# Nanobody designs against bacterial bS20: a review of the interface

## The starting design and how it sat

The target was the small ribosomal subunit protein bS20 from bacteria, which binds 16S ribosomal RNA. The binder was a nanobody. Every structure and binding effect described here was computed; none was measured in a laboratory.

Target sequence: MPNLKSSKKRARQAIKRTAYNRYWRKTMKTYIKKARKAILAGNLEEARKLVYDAQRMIDKVASKGVIHKREAARRKSRIMGMLAKAEKSMAQTQE

Starting binder sequence: DVQLVESGGGLVQAGGSLRLSCAASGFTFRNYAMYWGRQAPGKGREWVSGITSGGNTTAYASSVKGRFTISRDNAKNTLYLQMNNLKPEDTALYYCVKMSPYYDYYRGEWEFYPYWGQGTQVTVSS

Structure prediction before any mutation:
Amino acid sequence: MPNLKSSKKRARQAIKRTAYNRYWRKTMKTYIKKARKAILAGNLEEARKLVYDAQRMIDKVASKGVIHKREAARRKSRIMGMLAKAEKSMAQTQE
Amino acid sequence: DVQLVESGGGLVQAGGSLRLSCAASGFTFRNYAMYWGRQAPGKGREWVSGITSGGNTTAYASSVKGRFTISRDNAKNTLYLQMNNLKPEDTALYYCVKMSPYYDYYRGEWEFYPYWGQGTQVTVSS
């Protein structure tokens, strides 16, 4: 017979772990959203600061075991790449 | 569906003024930087001016700086270009421009695609 107390403990820990992960993923996504918003707004100096803050938050969330290092690397690369492309495309004053 | 509709163009004598308008729809206008571009006959498209989403930072091509003023009214979803001291070389089709980002999964990189309106013709006679 499976141990019912052990199954109840695993269920409670899963709920707690799910809530912890959801909080940190949401926090990370908020930082990323702020950075993307500043890029779209054309506020490129502010966007550089917010992309830096988002990179730090992504690494923090990864250090908590909430996301894998591969996901952290991908999210940082994507937000840094968005900023880099915006700087080439949106600040252009052409001949 | 993004729509940019320019108006206010016309025929004007050198030294004159015009005010262009661009009615925007299909996106949250107040969240985006906006631009004016133009295309003279037989020439490529040229960026004229840009404005941040809040309207507090503007930029101009050297050829129009001091003569043109970009502005926006986010409550009306409208972009403006006040053109003063017009010169014959300002003759062009003037476009309202929105930059739209998308992520190209095949190339693994971002693209910023310019959406151009249909344009409004400005003709400056000498």
């Amino acid at each position: 017979m499976p141990n019912l107390k052990s199954s109840k403990k695993r269920a409670r820990q899963a709920i707690k772990r799910t809530a912890y992960n959801r909080y940190w993923r949401k926090t990370m996504k908020t930082y990323i959203k702020k950075a993307r918003k500043a890029i779209l707004a054309g506020n490129l100096e502010e966007a550089r600061k917010l992309v830096y803050d988002a990179q730090r938050m992504i690494d923090k969330v990864a250090s908590k075991g909430v996301i894998h290092k591969r996901e952290a690397a991908r999210r940082k690369s994507r937000i840094m790449g968005m900023l880099a492309k915006a700087e080439k495309s949106m600040a252009q004053t052409q001949e | 569906d993004v729509q940019l509709v320019e108006s206010g163009g016309g025929l004007v004598q050198a030294g004159g003024s015009l005010r262009l308008s661009c009615a925007a729809s299909g996106f949250t206008f107040r969240n985006y930087a906006m631009y004016w571009g133009r295309q003279a006959p037989g020439k490529g498209r040229e960026w004229v001016s840009g404005i941040t989403s809040g309207g507090n930072t503007t930029a101009y091509a050297s050829s129009v700086k001091g003569r043109f003023t970009i502005s926006r009214d986010n409550a009306k979803n409208t972009l403006y270009l006040q053109m003063n001291n017009l010169k014959p070389e300002d003759t062009a089709l003037y476009y309202c421009v929105k930059m739209s980002p998308y992520y190209d999964y095949y190339r693994g990189e971002w693209e910023f695609y310019p959406y151009w309106g249909q344009g409004t013709q400005v003709t400056v006679s000498s």

Residues are numbered sequentially along each chain, not by an antibody scheme. In the starting model, binder Ala33 and Ser53 made backbone-to-backbone hydrogen bonds to target Leu40 and Ala41, and binder Tyr32 lay against target Leu40. CDR3 reached across to the stretch from target Arg78 to Met90. There, binder Phe112 covered the widest patch, Trp110 sat near target Arg78 and Lys85, and Glu111 formed a salt bridge with target Lys85.

Substitutions written with "p." are always in the binder. Each design altered the template, meaning the best design so far, and replaced it only if predicted to bind better.

## Trp110 and target Arg78

The first design was p.Ser53Arg/p.Tyr105Ser/p.Trp110Tyr. Ser53 bonded backbone-to-backbone with target Ala41 and lay against it, while Tyr105 grazed target Arg78. Trp110 used its side chain to hydrogen-bond the backbone of target Arg78, and packed against target Gly81, Met82 and Lys85. Predicted binding was far down against the template. The model settled on no reliable placement, so no new contacts can be read. Arginine's charge beside apolar target Ala41 may have contributed.

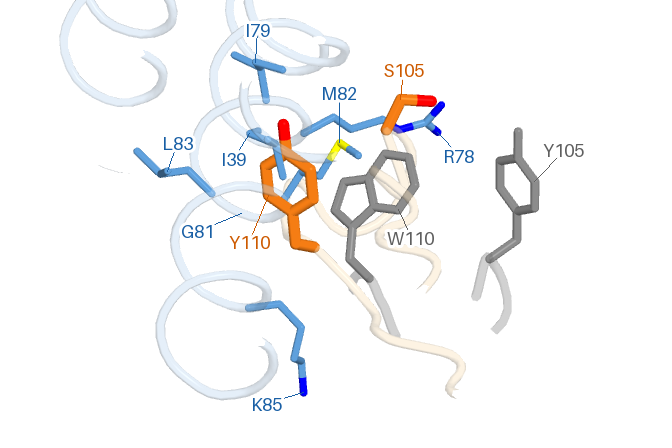
Close-up of p.Trp110Tyr and p.Tyr105Ser near target Arg78, Met82 and Lys85, laid onto the earlier pose, with the old side chains gray, the new ones orange and the target's residues blue. These views use one predicted model apiece and draw its polar contacts as dashes; the text goes by what most predictions agree on, which may be fewer bonds.

Next came p.Asn31Glu/p.Tyr103Thr/p.Trp110Phe. Asn31 lightly touched target Lys37, Leu40 and Ala41, Tyr103 lay against target Arg78, and Trp110 held the contacts just described. Benchmarked against the template, this variant was predicted to rank lower. The pose shifted, and neither Thr103 nor Phe110 kept a lasting contact. Binder Trp47 gained a side-chain hydrogen bond to the backbone of target Ser89, but Phe112 drew away from target Ala86 and Ser89. Phenylalanine cannot replace tryptophan's side-chain hydrogen bond, a likely part of the loss.

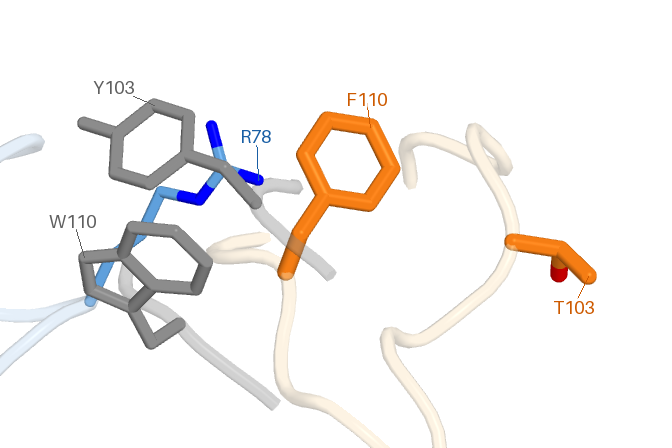
Close-up of p.Trp110Phe and p.Tyr103Thr near target Arg78, with the old binder laid onto the new pose.

## CDR2 and position 99

The design p.Thr52Phe/p.Thr57Asp/p.Met99Phe spanned CDR2 and the start of CDR3. Thr52 brushed target Ala41, Gly42 and Asn43, Thr57 had no lasting contact, and Met99 packed against target Ser89 and Met90. Under this variant, interaction with the target was predicted to be strongly disfavoured. No dependable pose emerged, and the contacts do not show which substitution was responsible.

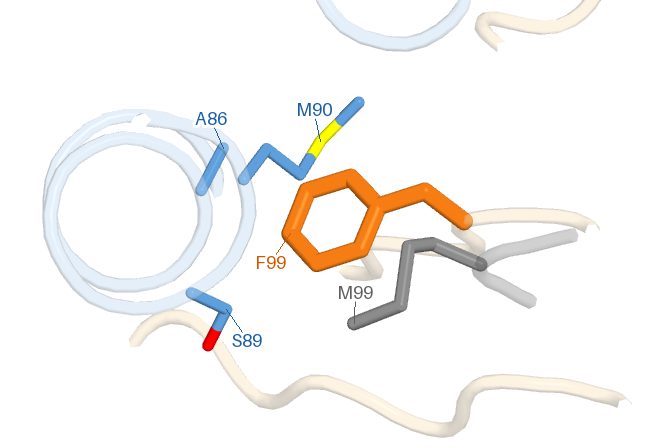
Close-up of p.Met99Phe near target Ala86, Ser89 and Met90, laid onto the earlier pose.

## The CDR3 loop and CDR1

In p.Tyr105Asp/p.Tyr106Ser/p.Trp110Tyr, all three substitutions fell in CDR3. Tyr105 grazed target Arg78, Tyr106 touched nothing steadily, and Trp110 anchored to target Arg78 and its neighbours. The combination made predicted binding weaker. Asp105 and Ser106 found no lasting partner, Tyr110 only skimmed target Arg36, Arg78 and Met82, and Phe112 lost target Ser89. Tyrosine's smaller side chain probably explains some of the lost packing.

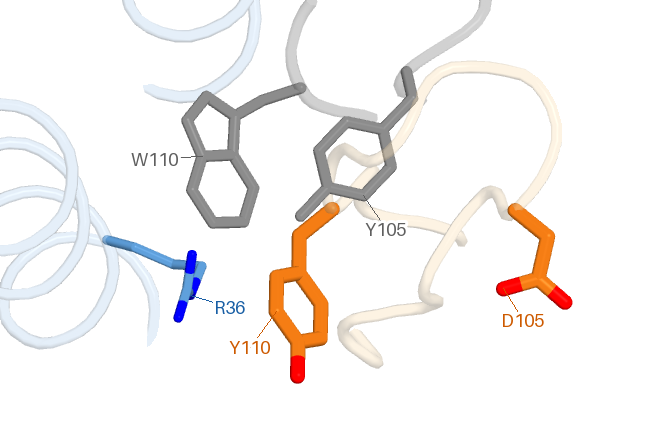
Close-up of p.Trp110Tyr and p.Tyr105Asp near target Arg36, with the old binder laid onto the new pose.

The design p.Tyr32Val/p.Pro101Phe/p.Tyr105Gly joined CDR1 to CDR3. Tyr32 lay against target Leu40, Pro101 against target Leu40 and Met82, and Tyr105 lightly on target Arg78. Predicted binding was far down against the template. Phe101 did gain a broad footprint on target Ile39, Leu40, Met82, Lys85 and Ala86, but the pose shifted and Phe112 lost target Met82, Ala86 and Met90. Bulky Phe101 may have displaced Phe112.

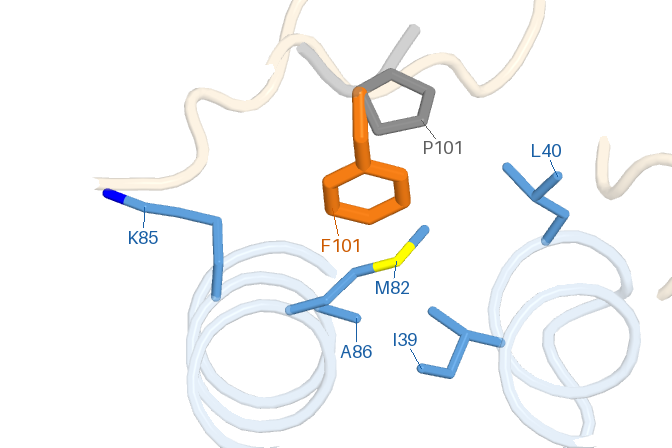
Close-up of p.Pro101Phe with target Ile39, Leu40, Met82, Lys85 and Ala86.

Four substitutions came together in p.Tyr32Val/p.Tyr35Asn/p.Pro101Arg/p.Tyr103Trp. Tyr32 and Pro101 both covered target Leu40, Pro101 also met target Met82, Tyr35 brushed target Met90, and Tyr103 rested on target Arg78. Benchmarked against the template, the variant was predicted to rank far lower. The new side chains could not be placed with confidence. Arg101 would bring charge to an apolar spot, a plausible cost.

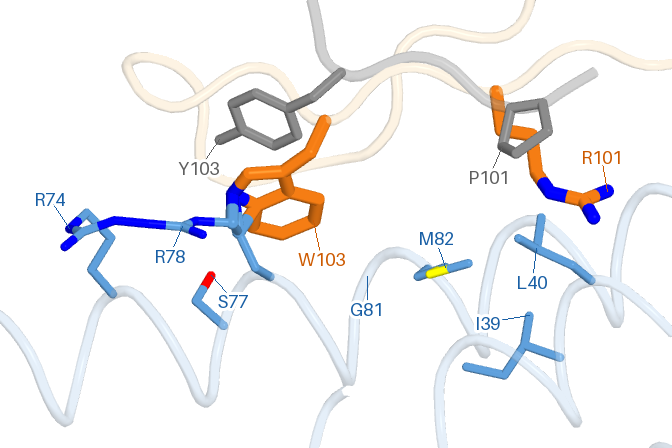
Close-up of p.Pro101Arg and p.Tyr103Trp near target Leu40, Arg78 and Met82.

## Phe112 and the target's apolar patch

The design p.Asn56Asp/p.Pro101Ile/p.Tyr103Thr/p.Phe112Tyr reached the largest contact. Phe112 packed against target Met82, Lys85, Ala86, Ser89 and Met90; Pro101 covered target Leu40 and Met82, Tyr103 met target Arg78, and Asn56 grazed target Asn43. Interaction with the target was predicted to be heavily disfavoured. The model left the complex unresolved. Tyrosine adds a polar group where Phe112 met a largely apolar surface, which may have hurt.

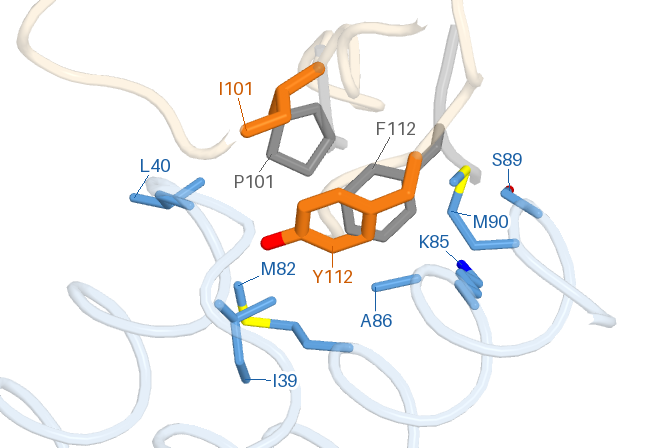
Close-up of p.Phe112Tyr and p.Pro101Ile with target Leu40, Met82, Ala86 and Met90.

In p.Thr52Ile/p.Tyr105Trp/p.Phe112Thr, Thr52 had brushed target Ala41, Gly42 and Asn43, Tyr105 had grazed target Arg78, and Phe112 had held its wide patch. These changes made predicted binding much weaker, again without a trustworthy pose. Threonine is smaller than phenylalanine and not aromatic, so it probably covered too little of that patch.

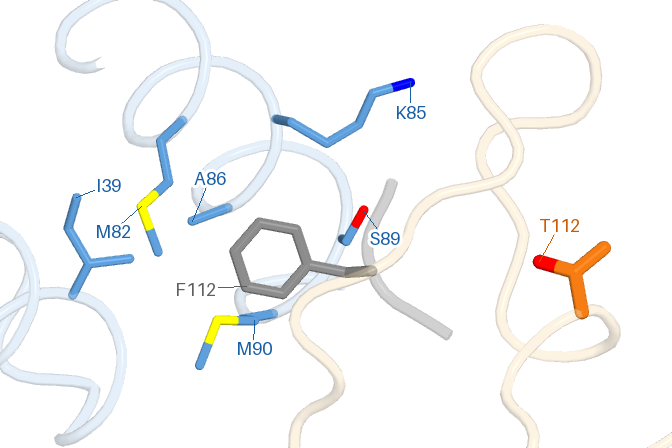
Close-up of p.Phe112Thr near target Met82, Lys85, Ala86 and Met90, laid onto the earlier pose.

The design p.Tyr35His/p.Thr52Asn/p.Phe112Ile changed one residue in each CDR. Tyr35 lightly touched target Met90, Thr52 brushed target Ala41 to Asn43, and Phe112 held its patch. Predicted binding was about flat against the template, which therefore stayed. In a shifted pose, His35 packed against target Met90, Asn52 against target Gly42 with a hydrogen bond to target Asn43, and Ile112 against target Leu40, Met82 and Lys85. Trp110 lost its bond to the backbone of target Arg78. Gains and losses seem to have roughly cancelled.

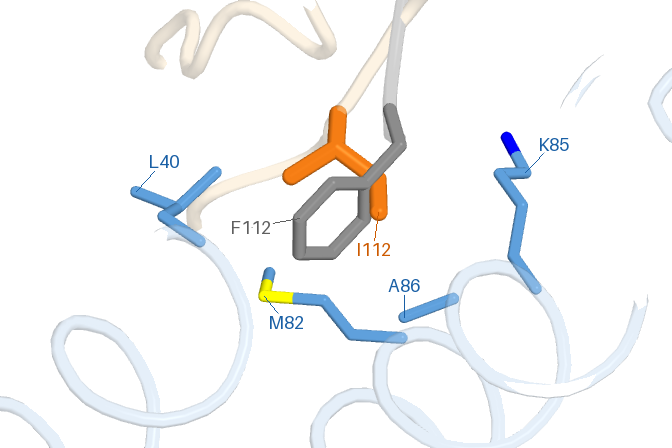
Close-up of p.Phe112Ile near target Leu40, Met82, Lys85 and Ala86, with the old binder laid onto the new pose.

In p.Tyr32Arg/p.Asn56Asp/p.Phe112Tyr, Tyr32 lay on target Leu40, Asn56 grazed target Asn43, and Phe112 again covered target Met82 through Met90. Benchmarked against the template, this variant was predicted to rank far lower. Its pose was too uncertain to interpret. Arg32 would set a charge against apolar target Leu40, a possible contributor.

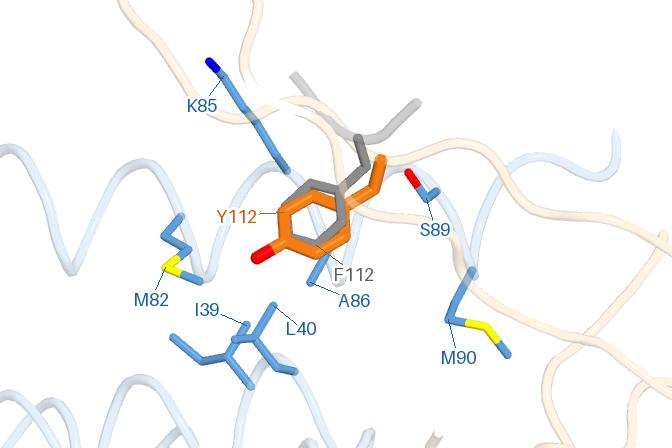
Close-up of p.Phe112Tyr with target Leu40, Met82, Lys85, Ala86 and Met90.

## The target's Ile39 to Asn43 edge

The design p.Thr52Phe/p.Ser53Trp/p.Met99Tyr/p.Pro114Thr changed CDR2 and both ends of CDR3. Thr52 brushed target Ala41 to Asn43, Ser53 held target Ala41 through its backbone, Met99 packed against target Ser89 and Met90, and Pro114 touched nothing steadily. Interaction with the target was predicted to be favoured, so all four substitutions entered the template. In a shifted pose, Phe52 covered target Gly42 and Asn43, and Trp53 target Ala41. Tyr99's side chain hydrogen-bonded the backbone of target Ile39, and Thr114's the backbone of target Ser89. Tyr35 gained a similar bond to target Gly42, and Glu109 a salt bridge with target Lys85, while Tyr32 and Ala33 let go of target Leu40. The added aromatic surface and polar groups probably helped together.

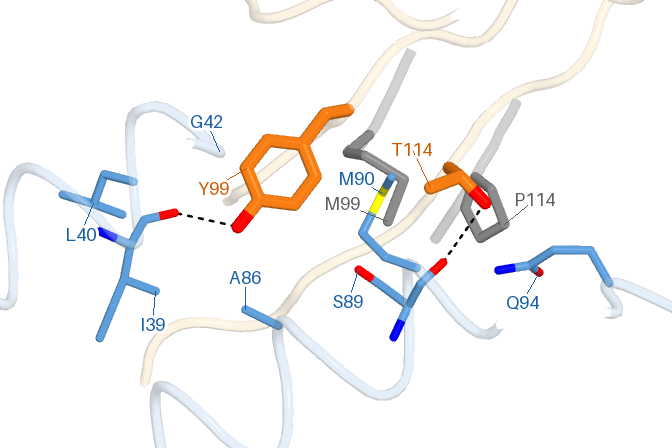
Close-up of p.Met99Tyr and p.Pro114Thr near target Ile39, Gly42, Ser89 and Met90, with the old binder laid onto the new pose.

Next was p.Tyr35Phe/p.Phe52Ile/p.Tyr99Lys/p.Glu111Val. Tyr35 bonded the backbone of target Gly42 and packed against target Met90; Phe52 covered target Gly42 and Asn43; Tyr99 bonded the backbone of target Ile39; Glu111 bridged to target Lys85. The set made predicted binding much weaker, and no firm pose was found. Valine is uncharged and cannot form Glu111's salt bridge, one likely loss among several.

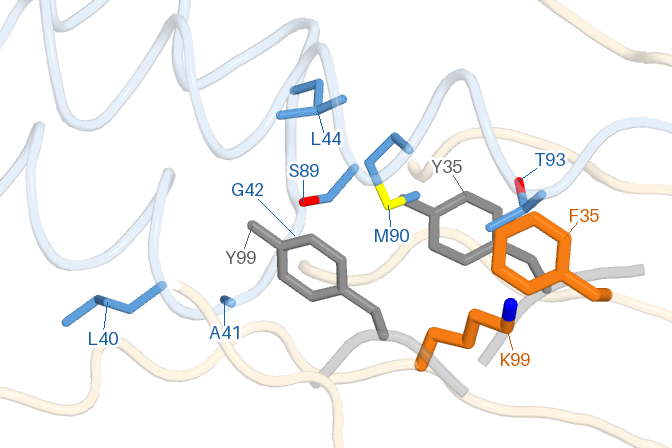
Close-up of p.Tyr99Lys and p.Tyr35Phe near target Ala41, Gly42, Ser89 and Met90.

In p.Tyr35Gln/p.Phe52Gln/p.Pro101Met, Tyr35 and Phe52 held target Gly42 from two sides of the loop, with Tyr35 also on target Met90 and Phe52 on target Asn43. Pro101 lay against target Leu40. Predicted binding was far down against the template, and the placement was unreliable. Glutamine lacks the aromatic surface of either residue it replaced, which may have mattered.

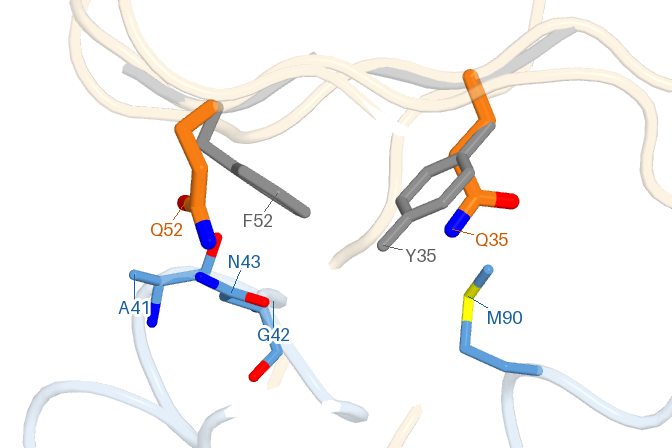
Close-up of p.Phe52Gln and p.Tyr35Gln near target Ala41, Gly42, Asn43 and Met90, laid onto the earlier pose.

The design p.Phe52Asn/p.Tyr99Met/p.Trp110Ile/p.Phe112Asp altered four contact residues. Phe52 and Tyr99 worked around target Gly42. Trp110 now packed against target Leu40 and Met82, with a hydrogen bond from its backbone to target Lys85, and Phe112 covered target Ile39, Leu40, Met82, Lys85 and Ala86. Benchmarked against the template, the variant was predicted to rank far lower, with no settled pose. Asp112's charge probably suited that mostly apolar patch poorly.

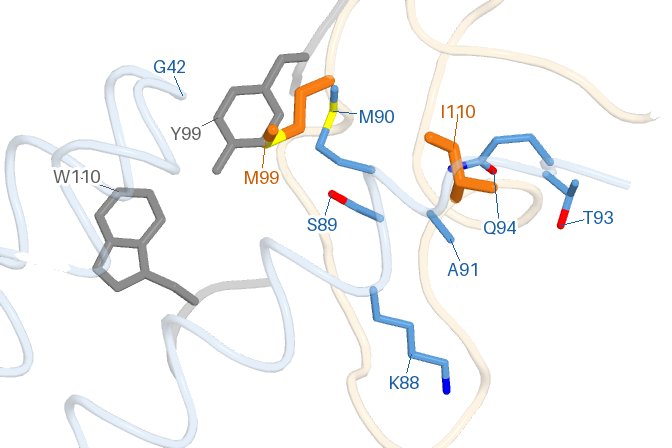
Close-up of p.Tyr99Met and p.Trp110Ile near target Gly42, Ser89 and Met90, laid onto the earlier pose.

## Target Lys85 and the loop edges

In p.Arg30Ile/p.Gly55Thr/p.Glu109Gly, Arg30 and Gly55 had no lasting contact, whereas Glu109 formed a salt bridge with target Lys85. Interaction with the target was predicted to be favoured, and all three substitutions joined the template. None of the new residues touched the target steadily. Trp53 gained a backbone-to-backbone hydrogen bond with target Ala41, while Tyr99 gave up target Ala41 and Met90. Glu111 still served target Lys85, but the contacts do not fully explain the gain.

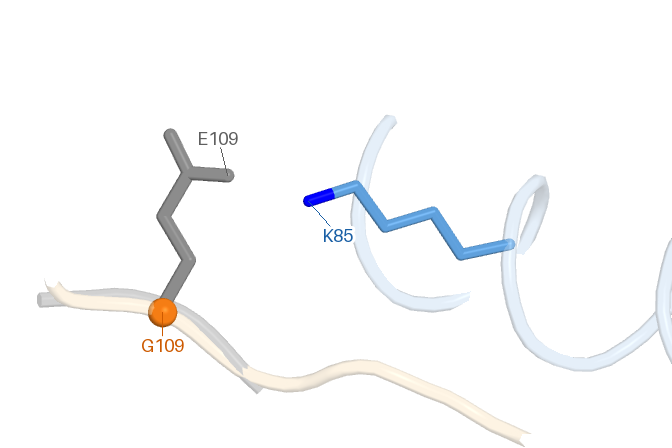
Close-up of p.Glu109Gly near target Lys85.

## The C-terminal end of CDR3

The design p.Tyr99Phe/p.Phe112Ile/p.Tyr113Ile/p.Tyr115Phe followed. Tyr99 bonded the backbone of target Ile39 and packed against target Gly42, Phe112 held its patch, Tyr113 grazed target Ser89, and Tyr115 had no steady contact. The combination made predicted binding much weaker, and its pose could not be trusted. Phenylalanine has no hydroxyl to keep Tyr99's hydrogen bond, a likely part of the loss.

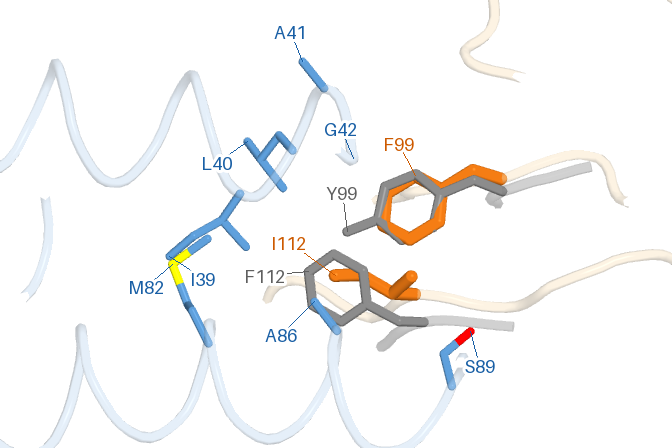
Close-up of p.Tyr99Phe and p.Phe112Ile near target Ile39, Gly42, Met82 and Ala86.

In p.Pro101Leu/p.Phe112Val/p.Tyr113Arg, Pro101 lay on target Leu40, Phe112 on target Ile39 through Ala86, and Tyr113 lightly on target Ser89. Predicted binding was far down against the template, with no clear placement. Valine is much smaller than phenylalanine and probably left part of the patch uncovered.

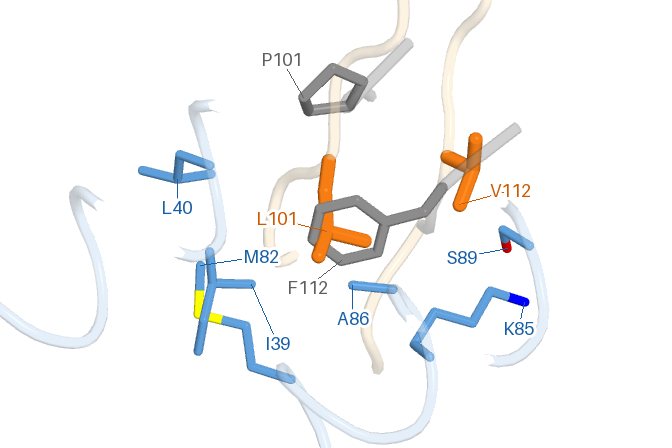
Close-up of p.Phe112Val and p.Pro101Leu near target Ile39, Leu40, Met82 and Ala86.

The design p.Thr55Gly/p.Tyr106Ser/p.Trp110Tyr/p.Thr114Val mixed quiet and contacting positions. Thr55 and Tyr106 had no steady contact, Trp110 held target Leu40, Met82 and Lys85, and Thr114 bonded the backbone of target Ser89 while packing against target Ser89 and Met90. Benchmarked against the template, it was predicted to rank lower. Tyr110 kept its predecessor's contacts, but Val114 kept only the packing, and Trp53 lost its backbone bond to target Ala41. Valine cannot make Thr114's side-chain hydrogen bond, which may account for some of the drop.

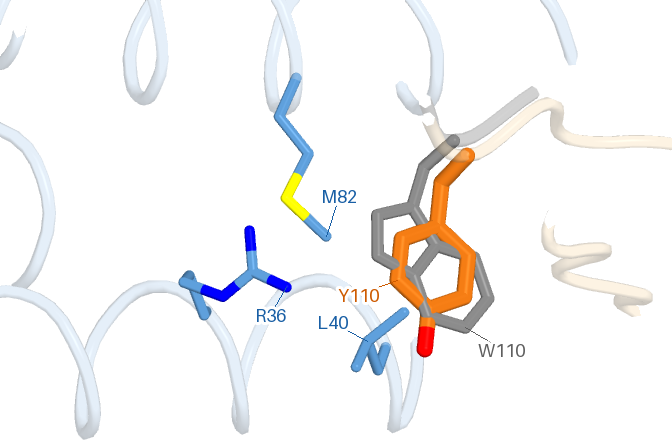
Close-up of p.Trp110Tyr near target Arg36, Leu40 and Met82.

In p.Tyr35Lys/p.Phe112Leu/p.Thr114Val/p.Tyr115Gly, Tyr35 bonded the backbone of target Gly42 and packed against target Met90, Phe112 and Thr114 held the contacts already described, and Tyr115 had none. Interaction with the target was predicted to be strongly disfavoured, and the model offered no credible pose. Lys35 would place a charge beside apolar target Met90, one possible cause.

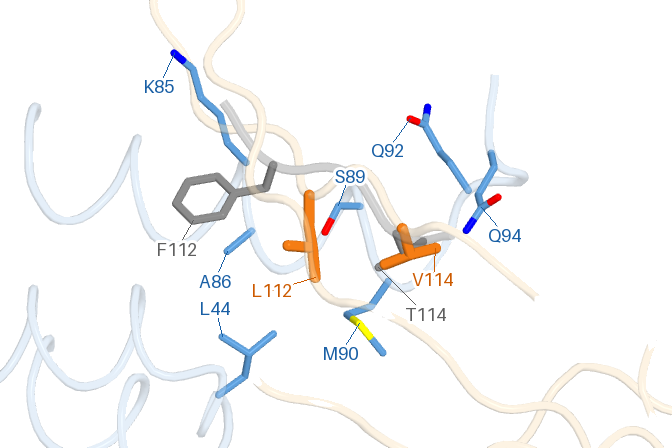
Close-up of p.Phe112Leu and p.Thr114Val near target Ala86, Ser89 and Met90, laid onto the earlier pose.

## The best design

The template at the end carried p.Arg30Ile/p.Thr52Phe/p.Ser53Trp/p.Gly55Thr/p.Met99Tyr/p.Glu109Gly/p.Pro114Thr. It was predicted to bind far better than the starting nanobody, with a confidently modelled interface.

Final binder sequence: DVQLVESGGGLVQAGGSLRLSCAASGFTFINYAMYWGRQAPGKGREWVSGIFWGTNTTAYASSVKGRFTISRDNAKNTLYLQMNNLKPEDTALYYCVKYSPYYDYYRGGWEFYTYWGQGTQVTVSS

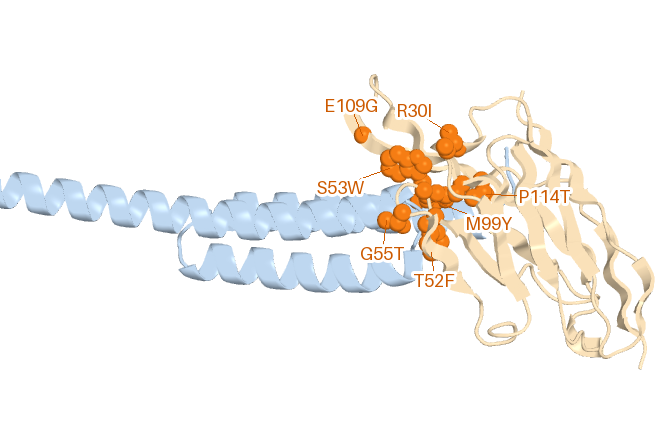
The whole final complex, with the target pale blue, the binder pale orange and the side chains that differ from the start shown as orange spheres.

## What this target wants from a binder

The predictions favor a broad aromatic residue at binder position 112, over target Ile39, Leu40, Met82, Lys85 and Ala86. Phenylalanine was never bettered there; isoleucine held level once but not later. Tryptophan at 110 and proline at 101 also look worth keeping, since every design that replaced either ranked lower, though always alongside other changes.

Around target Ile39 to Asn43, the best model used Phe52, Trp53, Tyr35 and Tyr99. Tyrosine suits 35 and 99 because it can pack and hydrogen-bond. Phe52 also appeared in a much weaker design, so it probably depends on its neighbours. At 114, threonine's hydrogen bond to target Ser89 appears useful, and both designs with valine there fell behind.

For target Lys85, Glu111 is the acid to keep, although its removal was tried only in company. Glu109 seems dispensable in this setting. The predictions advise against placing charge on the apolar surface around target Leu40 and Met82, and against shrinking Phe112. Because substitutions were always tested in groups, each lesson is best confirmed with single changes.